# Editing a minibinder against ribonuclease P protein component 4

The starting binder covered a helical face of ribonuclease P protein component 4 from a Thermoprotei archaeon, where methionine, tyrosine, leucine and isoleucine lay among charged side chains. The binder's C-terminal helix made most of the contacts. All structures and binding outcomes here were computed, not measured.

Target: MIIIISYKIKRFVEMIFKKKLIEKDIARQRINILFKKAEKEYFQDKDLSRMYIALILKIARHTNVRLKKKYRLRICKKCNSILIPNVNCKIRIRSKREKHLVIHCLECGYFWRHPIR

Starting binder and initial lead: PSDPEAIQIKLNIIRNNPEARRDPDIAVRMAKLIRDADLSKEERRRHLRTLRDLYRDNPEALRAVLRAMRAAGDPFAEVFALYVEELEYQ

Here is the predicted structure of the unmutated complex.
Amino acid sequence: MIIIISYKIKRFVEMIFKKKLIEKDIARQRINILFKKAEKEYFQDKDLSRMYIALILKIARHTNVRLKKKYRLRICKKCNSILIPNVNCKIRIRSKREKHLVIHCLECGYFWRHPIR
Amino acid sequence: PSDPEAIQIKLNIIRNNPEARRDPDIAVRMAKLIRDADLSKEERRRHLRTLRDLYRDNPEALRAVLRAMRAAGDPFAEVFALYVEELEYQ
């Protein structure tokens, strides 16, 4: 009886791990698709574009998936606008103390810095 | 055209009636009323989010609404689809 209960617990834990890995893979696929939709939609409906970005952030939080740097650098931390260089944001390199990017969102005026390594 | 004030009243009736919340046909009719009413984009999105919330425990109704909105060419179909997907990540 104890061996049967232990076997069922082991099978249950393995199922949970497999489900978590599948969930993260699906989340990464959805994030990629939603980012492309946000890029396309920006020129048609900026509000809908920001809604796609908001969903990306929800998916990443819920599934504990870290966004790739290429997405993190292209999302405004304050207003969730997709950042398109020379269209709605400016990016500058500064090197006085440490080399870093200064990213300026022209949609909401927010600035932030990103270290370069 | 649908009366904008009547939409809030009808959503309230659905909120207070479990049988209405189980019925996909009622959900689809509400989406049509929201589509046809003289609403701003912001008001339309708000009512669609409320409709999603009322049917959050009825995936069949949510799918039926999305199918009907897409078939009708409703420009807010993809907004509703986004609201439905949000439920999986709340």
């Amino acid at each position: 009886m104890i061996i049967i209960i232990s076997y069922k617990i082991k099978r249950f834990v393995e199922m949970i791990f497999k489900k978590k890995l599948i969930e993260k893979d699906i989340a990464r696929q959805r994030i990629n698709i939603l980012f492309k939709k946000a890029e396309k939609e920006y020129f048609q409906d900026k509000d809908l574009s920001r809604m796609y970005i908001a969903l990306i952030l929800k998916i990443a939080r819920h599934t504990n998936v870290r966004l790739k740097k290429k997405y993190r650098l292209r999302i405004c931390k304050k207003c969730n606008s997709i950042l398109i260089p020379n269209v709605n944001c400016k990016i500058r390199i500064r090197s006085k103390r440490e080399k870093h990017l200064v990213i300026h969102c022209l949609e909401c005026g927010y600035f932030w810095r990103h270290p370069i390594r | 055209p649908s009366d904008p004030e009547a939409i809030q009243i009808k959503l309230n009736i659905i909120r207070n009636n479990p049988e209405a919340r189980r019925d996909p046909d009622i959900a689809v009719r509400m989406a049509k009323l929201i589509r046809d009413a003289d609403l701003s984009k912001e008001e339309r999105r708000r009512h669609l989010r409320t409709l999603r919330d009322l049917y959050r425990d009825n995936p069949e109704a949510l799918r039926a609404v999305l199918r009907a909105m897409r078939a009708a060419g409703d420009p807010f179909a993809e907004v509703f689809a986004l609201y439905v997907e949000e439920l999986e990540y709340q």

## Tyr89 to Ser

Binder Tyr89, on the C-terminal helix, rested against target Ile59 and His62. Carrying serine, the binder was predicted to bind far worse than the current lead. No reliable pose emerged, probably because serine was too small to cover those residues.

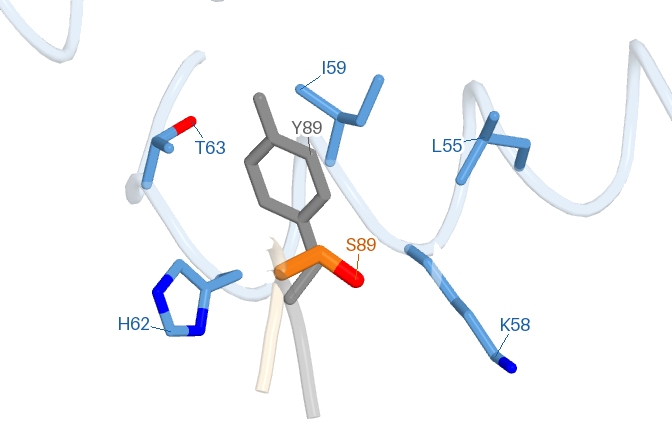
Tyr89 to Ser near target Ile59 and His62, with the old side chain gray, the new one orange and target residues blue. Here and below, any dashes link polar atoms that lie close in one sampled model; only those that persist from model to model count as bonds in the text.

## Tyr89 to Phe

This edit kept the ring beside target Ile59 and His62 but removed its hydroxyl. Predicted affinity went down, and the pose was uncertain. The hydroxyl seemed to matter, although the starting contacts did not show why.

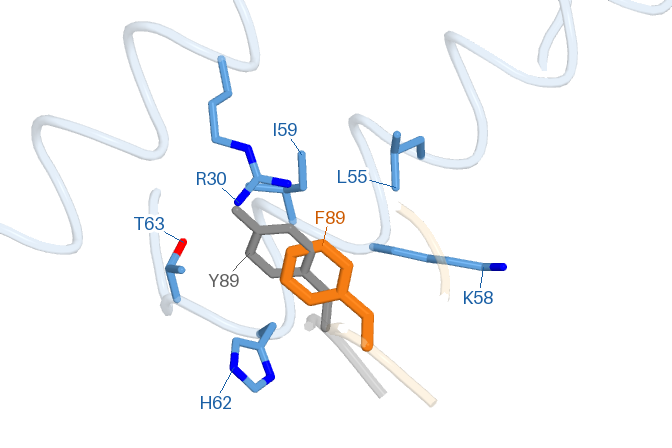
Tyr89 to Phe near target Ile59 and His62.

## Leu82 to Ala

Binder Leu82, on the same helix, sat against target Met51 and Tyr52. The predicted effect of alanine was a reduction in binding. The binder could not be placed with confidence; a methyl group likely left this hydrophobic patch underfilled.

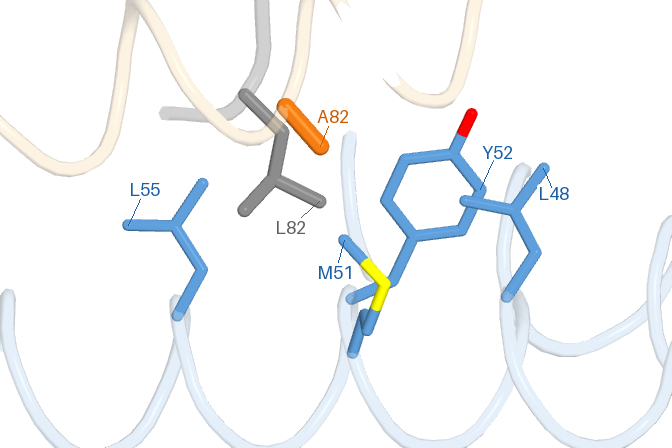
Leu82 to Ala near target Met51 and Tyr52.

## Tyr89 to Met

A flexible, nonpolar chain replaced the ring touching target Ile59 and His62. After this edit, predicted affinity was far lower. With no settled pose, hydrophobicity alone appeared a poor substitute for tyrosine's flat ring and polar tip.

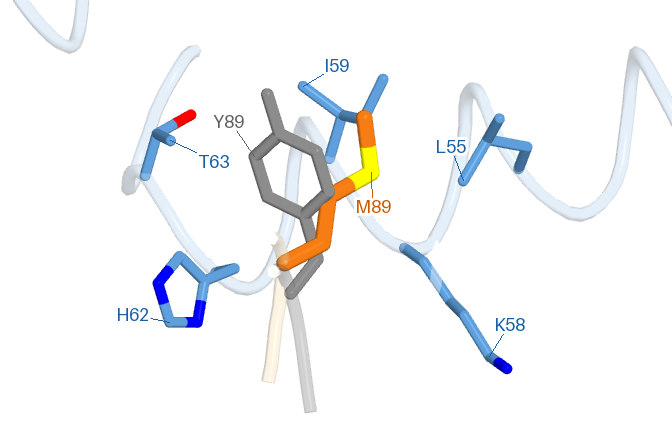
Tyr89 to Met near target Ile59 and His62.

## Glu78 to Tyr

Binder Glu78, early in the C-terminal helix, only grazed target Tyr52. Carrying tyrosine, the binder was expected to bind worse than the current lead. Its placement was uncertain, and either the added bulk or the lost negative charge could have been responsible.

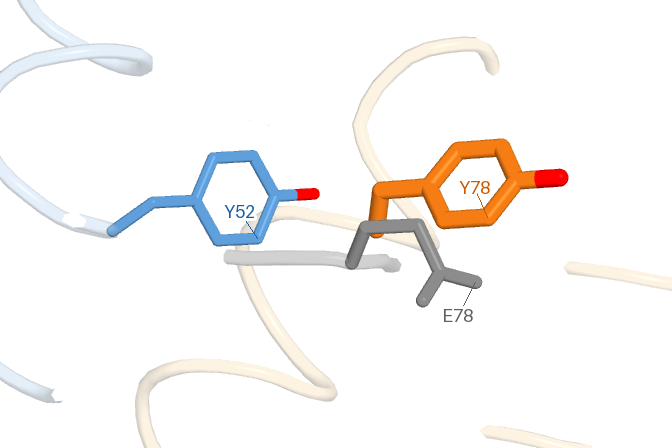
Glu78 to Tyr near target Tyr52.

## Arg45 to Ile

Binder Arg45, on the fourth helix, formed a salt bridge with target Asp47. The prediction for isoleucine was weaker binding. No dependable pose was found, plausibly because an uncharged side chain could not pair with the aspartate.

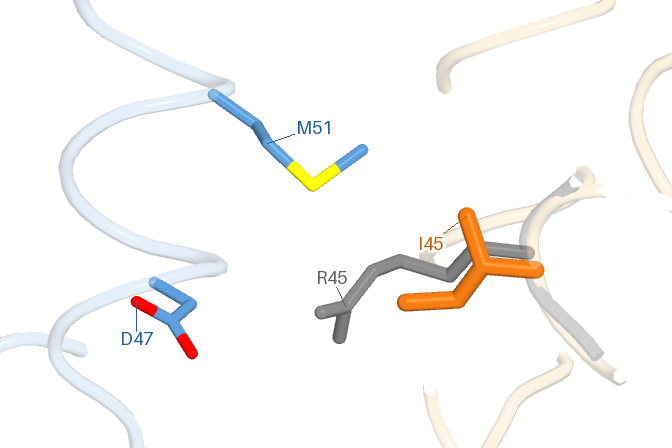
Arg45 to Ile near target Asp47 and Met51.

## Glu86 to Ala

Binder Glu86, on the C-terminal helix, made a salt bridge with target Lys58. The predicted effect of alanine was about neutral, and the edit was not kept. The binder adopted a different pose, with a backbone hydrogen bond from Ala86 to target Asn86, so the tie did not show that the original bridge was dispensable.

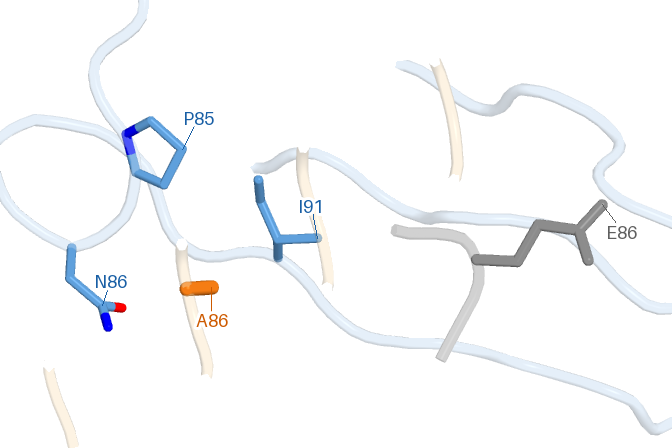
Glu86 to Ala near target Pro85, Asn86 and Ile91, with the old binder laid onto the new pose.

## Glu85 to Ser

Binder Glu85 paired with target Arg30 and leaned on Leu55. After the edit to serine, computed affinity was lower. The pose became uncertain, likely because serine supplied neither the charge nor the reach for those contacts.

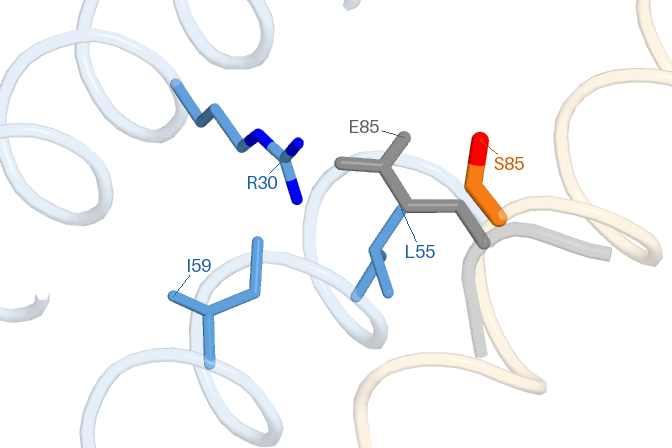
Glu85 to Ser near target Arg30 and Leu55.

## Arg70 to Gln

Binder Arg70, on the fifth helix, had no persistent target contact. Carrying glutamine, the binder was predicted to bind better, and it became the current lead.

Gln70 made no lasting contact either. Elsewhere, binder Arg45 gained a salt bridge to target Asp45, and binder Glu78 packed against and hydrogen-bonded to target Tyr52. Shedding positive charge may have suited a target rich in lysine and arginine.

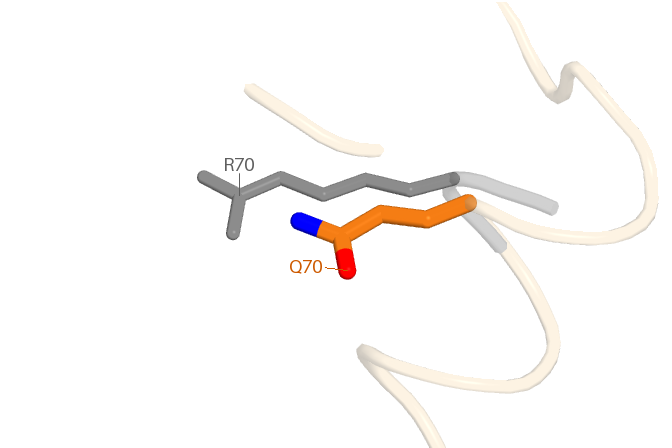
Arg70 to Gln, with no target residue close enough to draw.

## Arg67 to Glu

Binder Arg67, a turn away, also lacked a stable target contact. Predicted affinity went up with glutamate, and the current lead now carried Gln70 and Glu67. No new contact explained the gain, though longer-range attraction to the basic target could have.

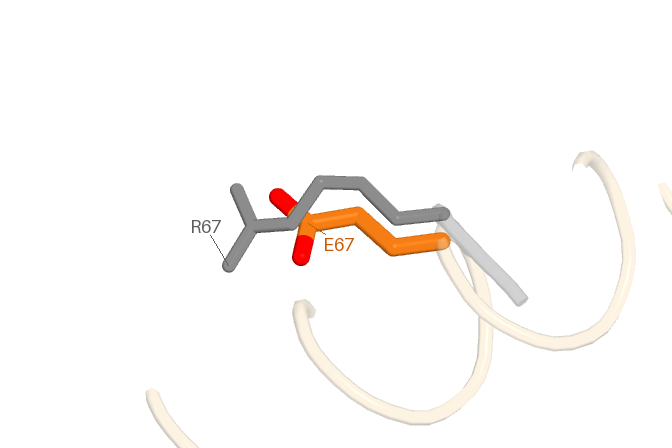
Arg67 to Glu, with no target residue within drawing range.

## Glu86 to Phe

In the current lead, binder Glu86 both lay against target Lys58 and paired with its charge. The predicted effect of phenylalanine was a large reduction in binding. No convincing pose remained; the ring removed the charge pair and may have crowded the site.

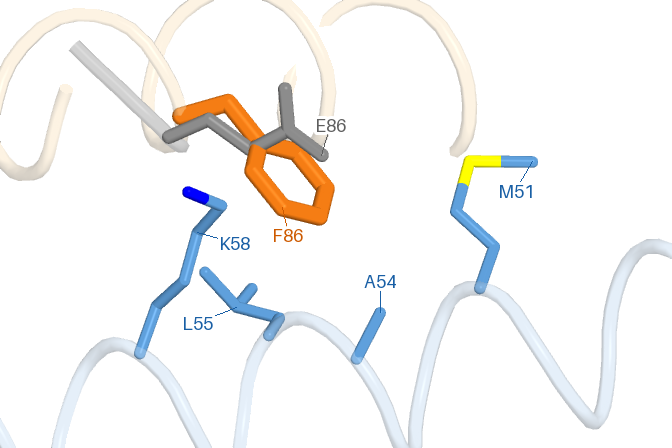
Glu86 to Phe near target Leu55 and Lys58.

## Lys41 to Asn

Binder Lys41, on the fourth helix, formed a salt bridge with Asp45 in a target loop. After the edit to asparagine, predicted affinity was about the same, and the lead stood. Asn41 had no consistent target contact, suggesting that the bridge contributed little overall.

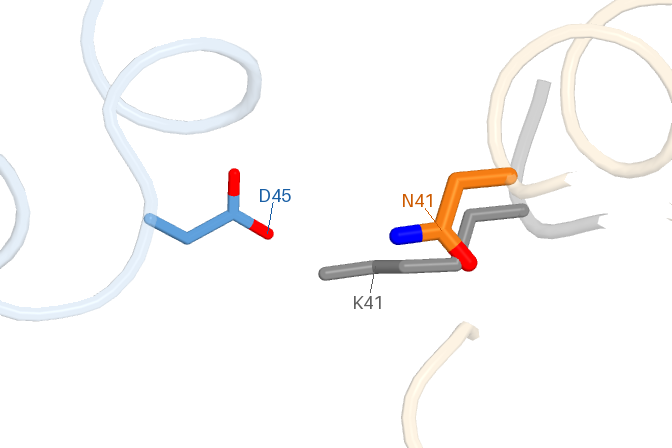
Lys41 to Asn near target Asp45.

## Lys41 to Met

Methionine next replaced the lysine paired with target Asp45. Carrying it, the binder was predicted to bind worse than the current lead. Met41 merely brushed Asp45. Since asparagine had also lost the bridge, the likelier problem was a nonpolar side chain in a polar setting.

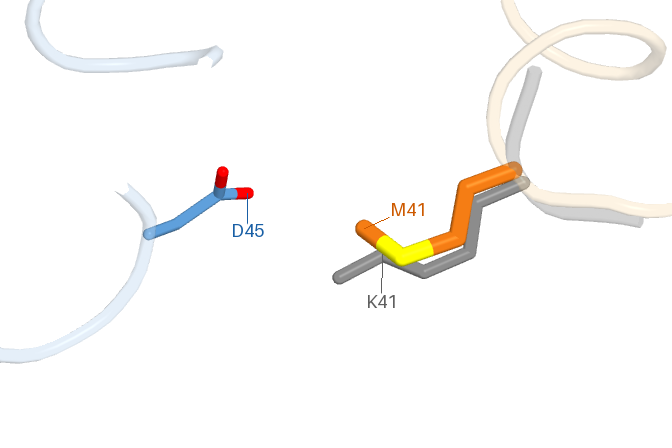
Lys41 to Met near target Asp45.

## Tyr89 to Phe, with Gln70 and Glu67

Binder Tyr89 now contacted target Lys58 as well as Ile59 and His62. With phenylalanine, predicted affinity went far down. The pose was again unreliable, reinforcing the inference that the ring alone was insufficient.

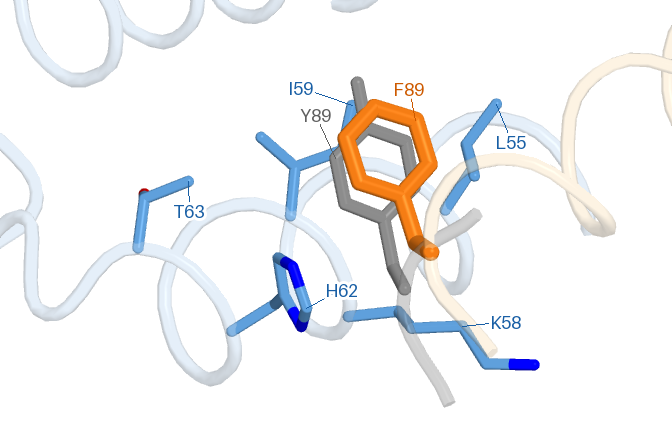
Tyr89 to Phe near target Lys58, Ile59 and His62.

## Glu86 to Ala, with Gln70 and Glu67

Alanine again replaced the glutamate paired with target Lys58. Its predicted effect, judged against the current lead, was a large reduction in binding.

The pose shifted, with Ala86 touching target Ile91 and making a backbone hydrogen bond to target Asn86. Binder Lys41 lost its bridge to target Asp45, and binder Arg49 and Tyr89 left target Lys58. Glu86 seemed to hold the binder in place, and an alternative pose may have been enough to match the starting design but not the improved one.

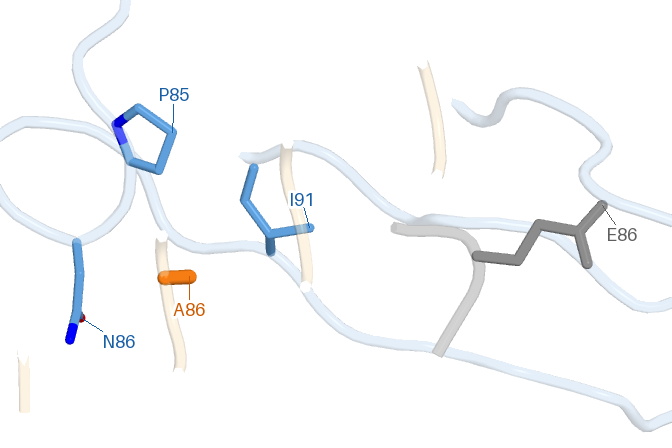
Glu86 to Ala near target Asn86 and Ile91, with the old binder laid onto the new pose.

## Leu82 to Arg

Arginine replaced the leucine resting on target Met51 and Tyr52. After this edit, modelled affinity was far lower. No trustworthy pose appeared, probably because burying a charge on that hydrophobic patch was costly.

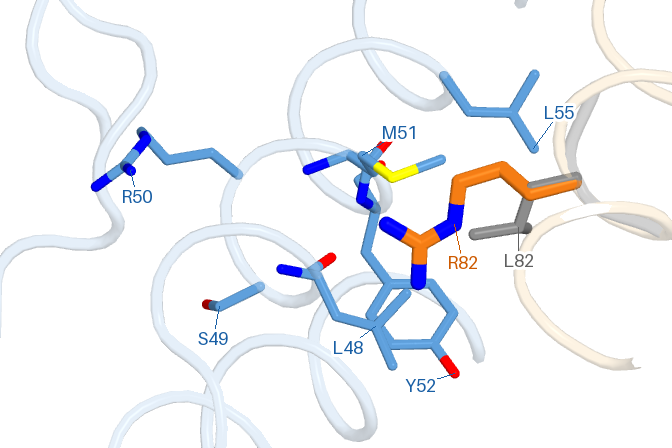
Leu82 to Arg near target Leu48, Met51 and Tyr52.

## Glu86 to Gln

This edit kept the shape of target Lys58's partner but removed its charge. Carrying glutamine, the binder was predicted to bind far worse than the current lead.

Gln86 only skimmed target Leu55 and Lys58, and binder Arg49 no longer lay near Lys58. Because the shape was preserved, the result pointed to the negative charge as the important feature in this pose.

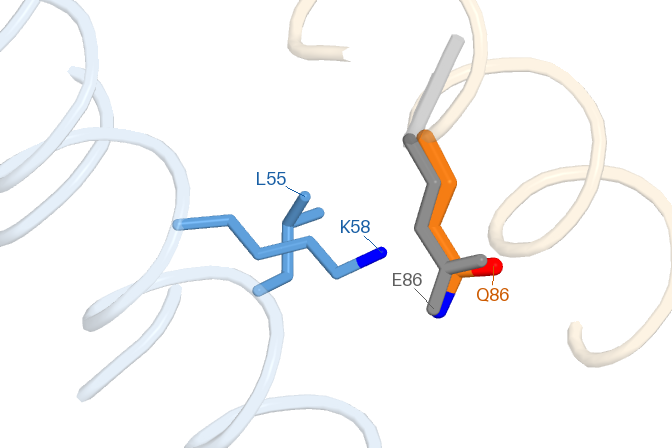
Glu86 to Gln near target Leu55 and Lys58.

## Leu82 to Asp

A short acidic side chain replaced the leucine on target Met51 and Tyr52. Predicted affinity dropped sharply, and the pose was unresolved. Alanine and both charges had now fared poorly, suggesting a need for nonpolar bulk.

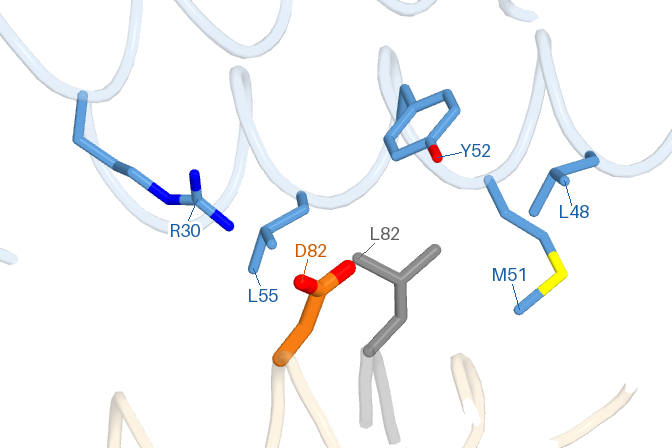
Leu82 to Asp near target Met51, Tyr52 and Leu55.

## Glu88 to Ala

Binder Glu88, near the C-terminus, made only glancing contact with target His62. The predicted effect of alanine was a large improvement in binding, and this design became the current lead.

The pose shifted, and Ala88 nestled against target Ile16 and Leu21. Binder Pro59 and Leu62 gained contact with target Phe17, while binder Tyr89 left target Lys58 and binder Arg63 came near the like charge of target Lys10. Removing a long, charged side chain probably let the binder settle against another hydrophobic patch.

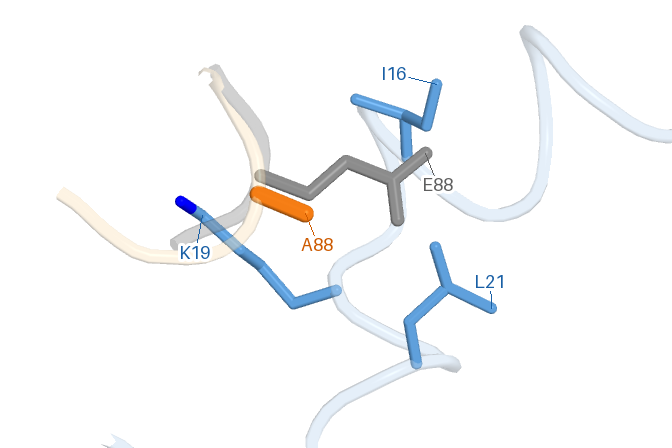
Glu88 to Ala near target Ile16, Lys19 and Leu21, with the old binder laid onto the new pose.

## The resulting binder

The best design carried Arg70 to Gln, Arg67 to Glu and Glu88 to Ala. It was predicted to bind far better than the starting design, with a confidently modelled interface. Its fifth helix now lay along the target's N-terminal helix, with binder Glu67 and Gln70 both touching target Ile9.

Final binder: PSDPEAIQIKLNIIRNNPEARRDPDIAVRMAKLIRDADLSKEERRRHLRTLRDLYRDNPEALRAVLEAMQAAGDPFAEVFALYVEELAYQ

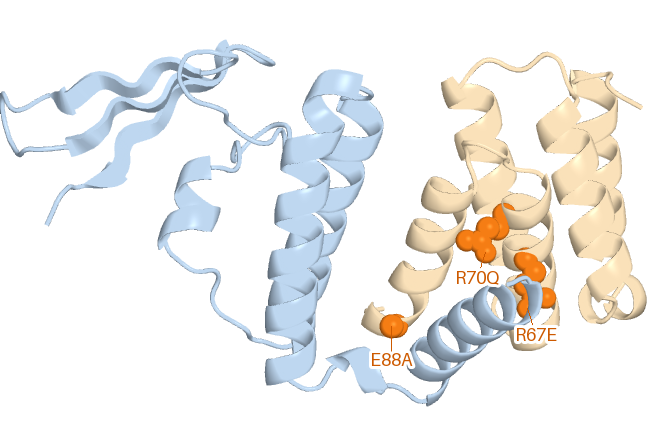
The whole complex, with the target pale blue, the binder pale orange and side chains differing from the start as orange spheres.

## What this target wanted from a binder

The predictions favored a C-terminal helix with leucine at binder position 82 against target Met51 and Tyr52, tyrosine at 89 against target Ile59 and His62, and a small nonpolar residue at 88 against target Ile16 and Leu21. Binder Leu66, Ala81 and Val84 also covered target Phe12 in the final model, though those positions were never varied.

Around that core, the predictions favored complementary charges: binder Glu85 with target Arg30, Glu86 with target Lys58, and Arg45 with target Asp47. Binder Glu78 ended up bridging to target Lys37 and hydrogen-bonding to Tyr52. Glutamate at binder position 67 and glutamine at 70 were preferred to arginine, while 41 accepted either polar residue examined.

The changes to avoid, by these predictions, were shrinking or charging binder Leu82, replacing Tyr89 even with phenylalanine, putting methionine at 41, and removing the charges at 45, 78, 85 or 86.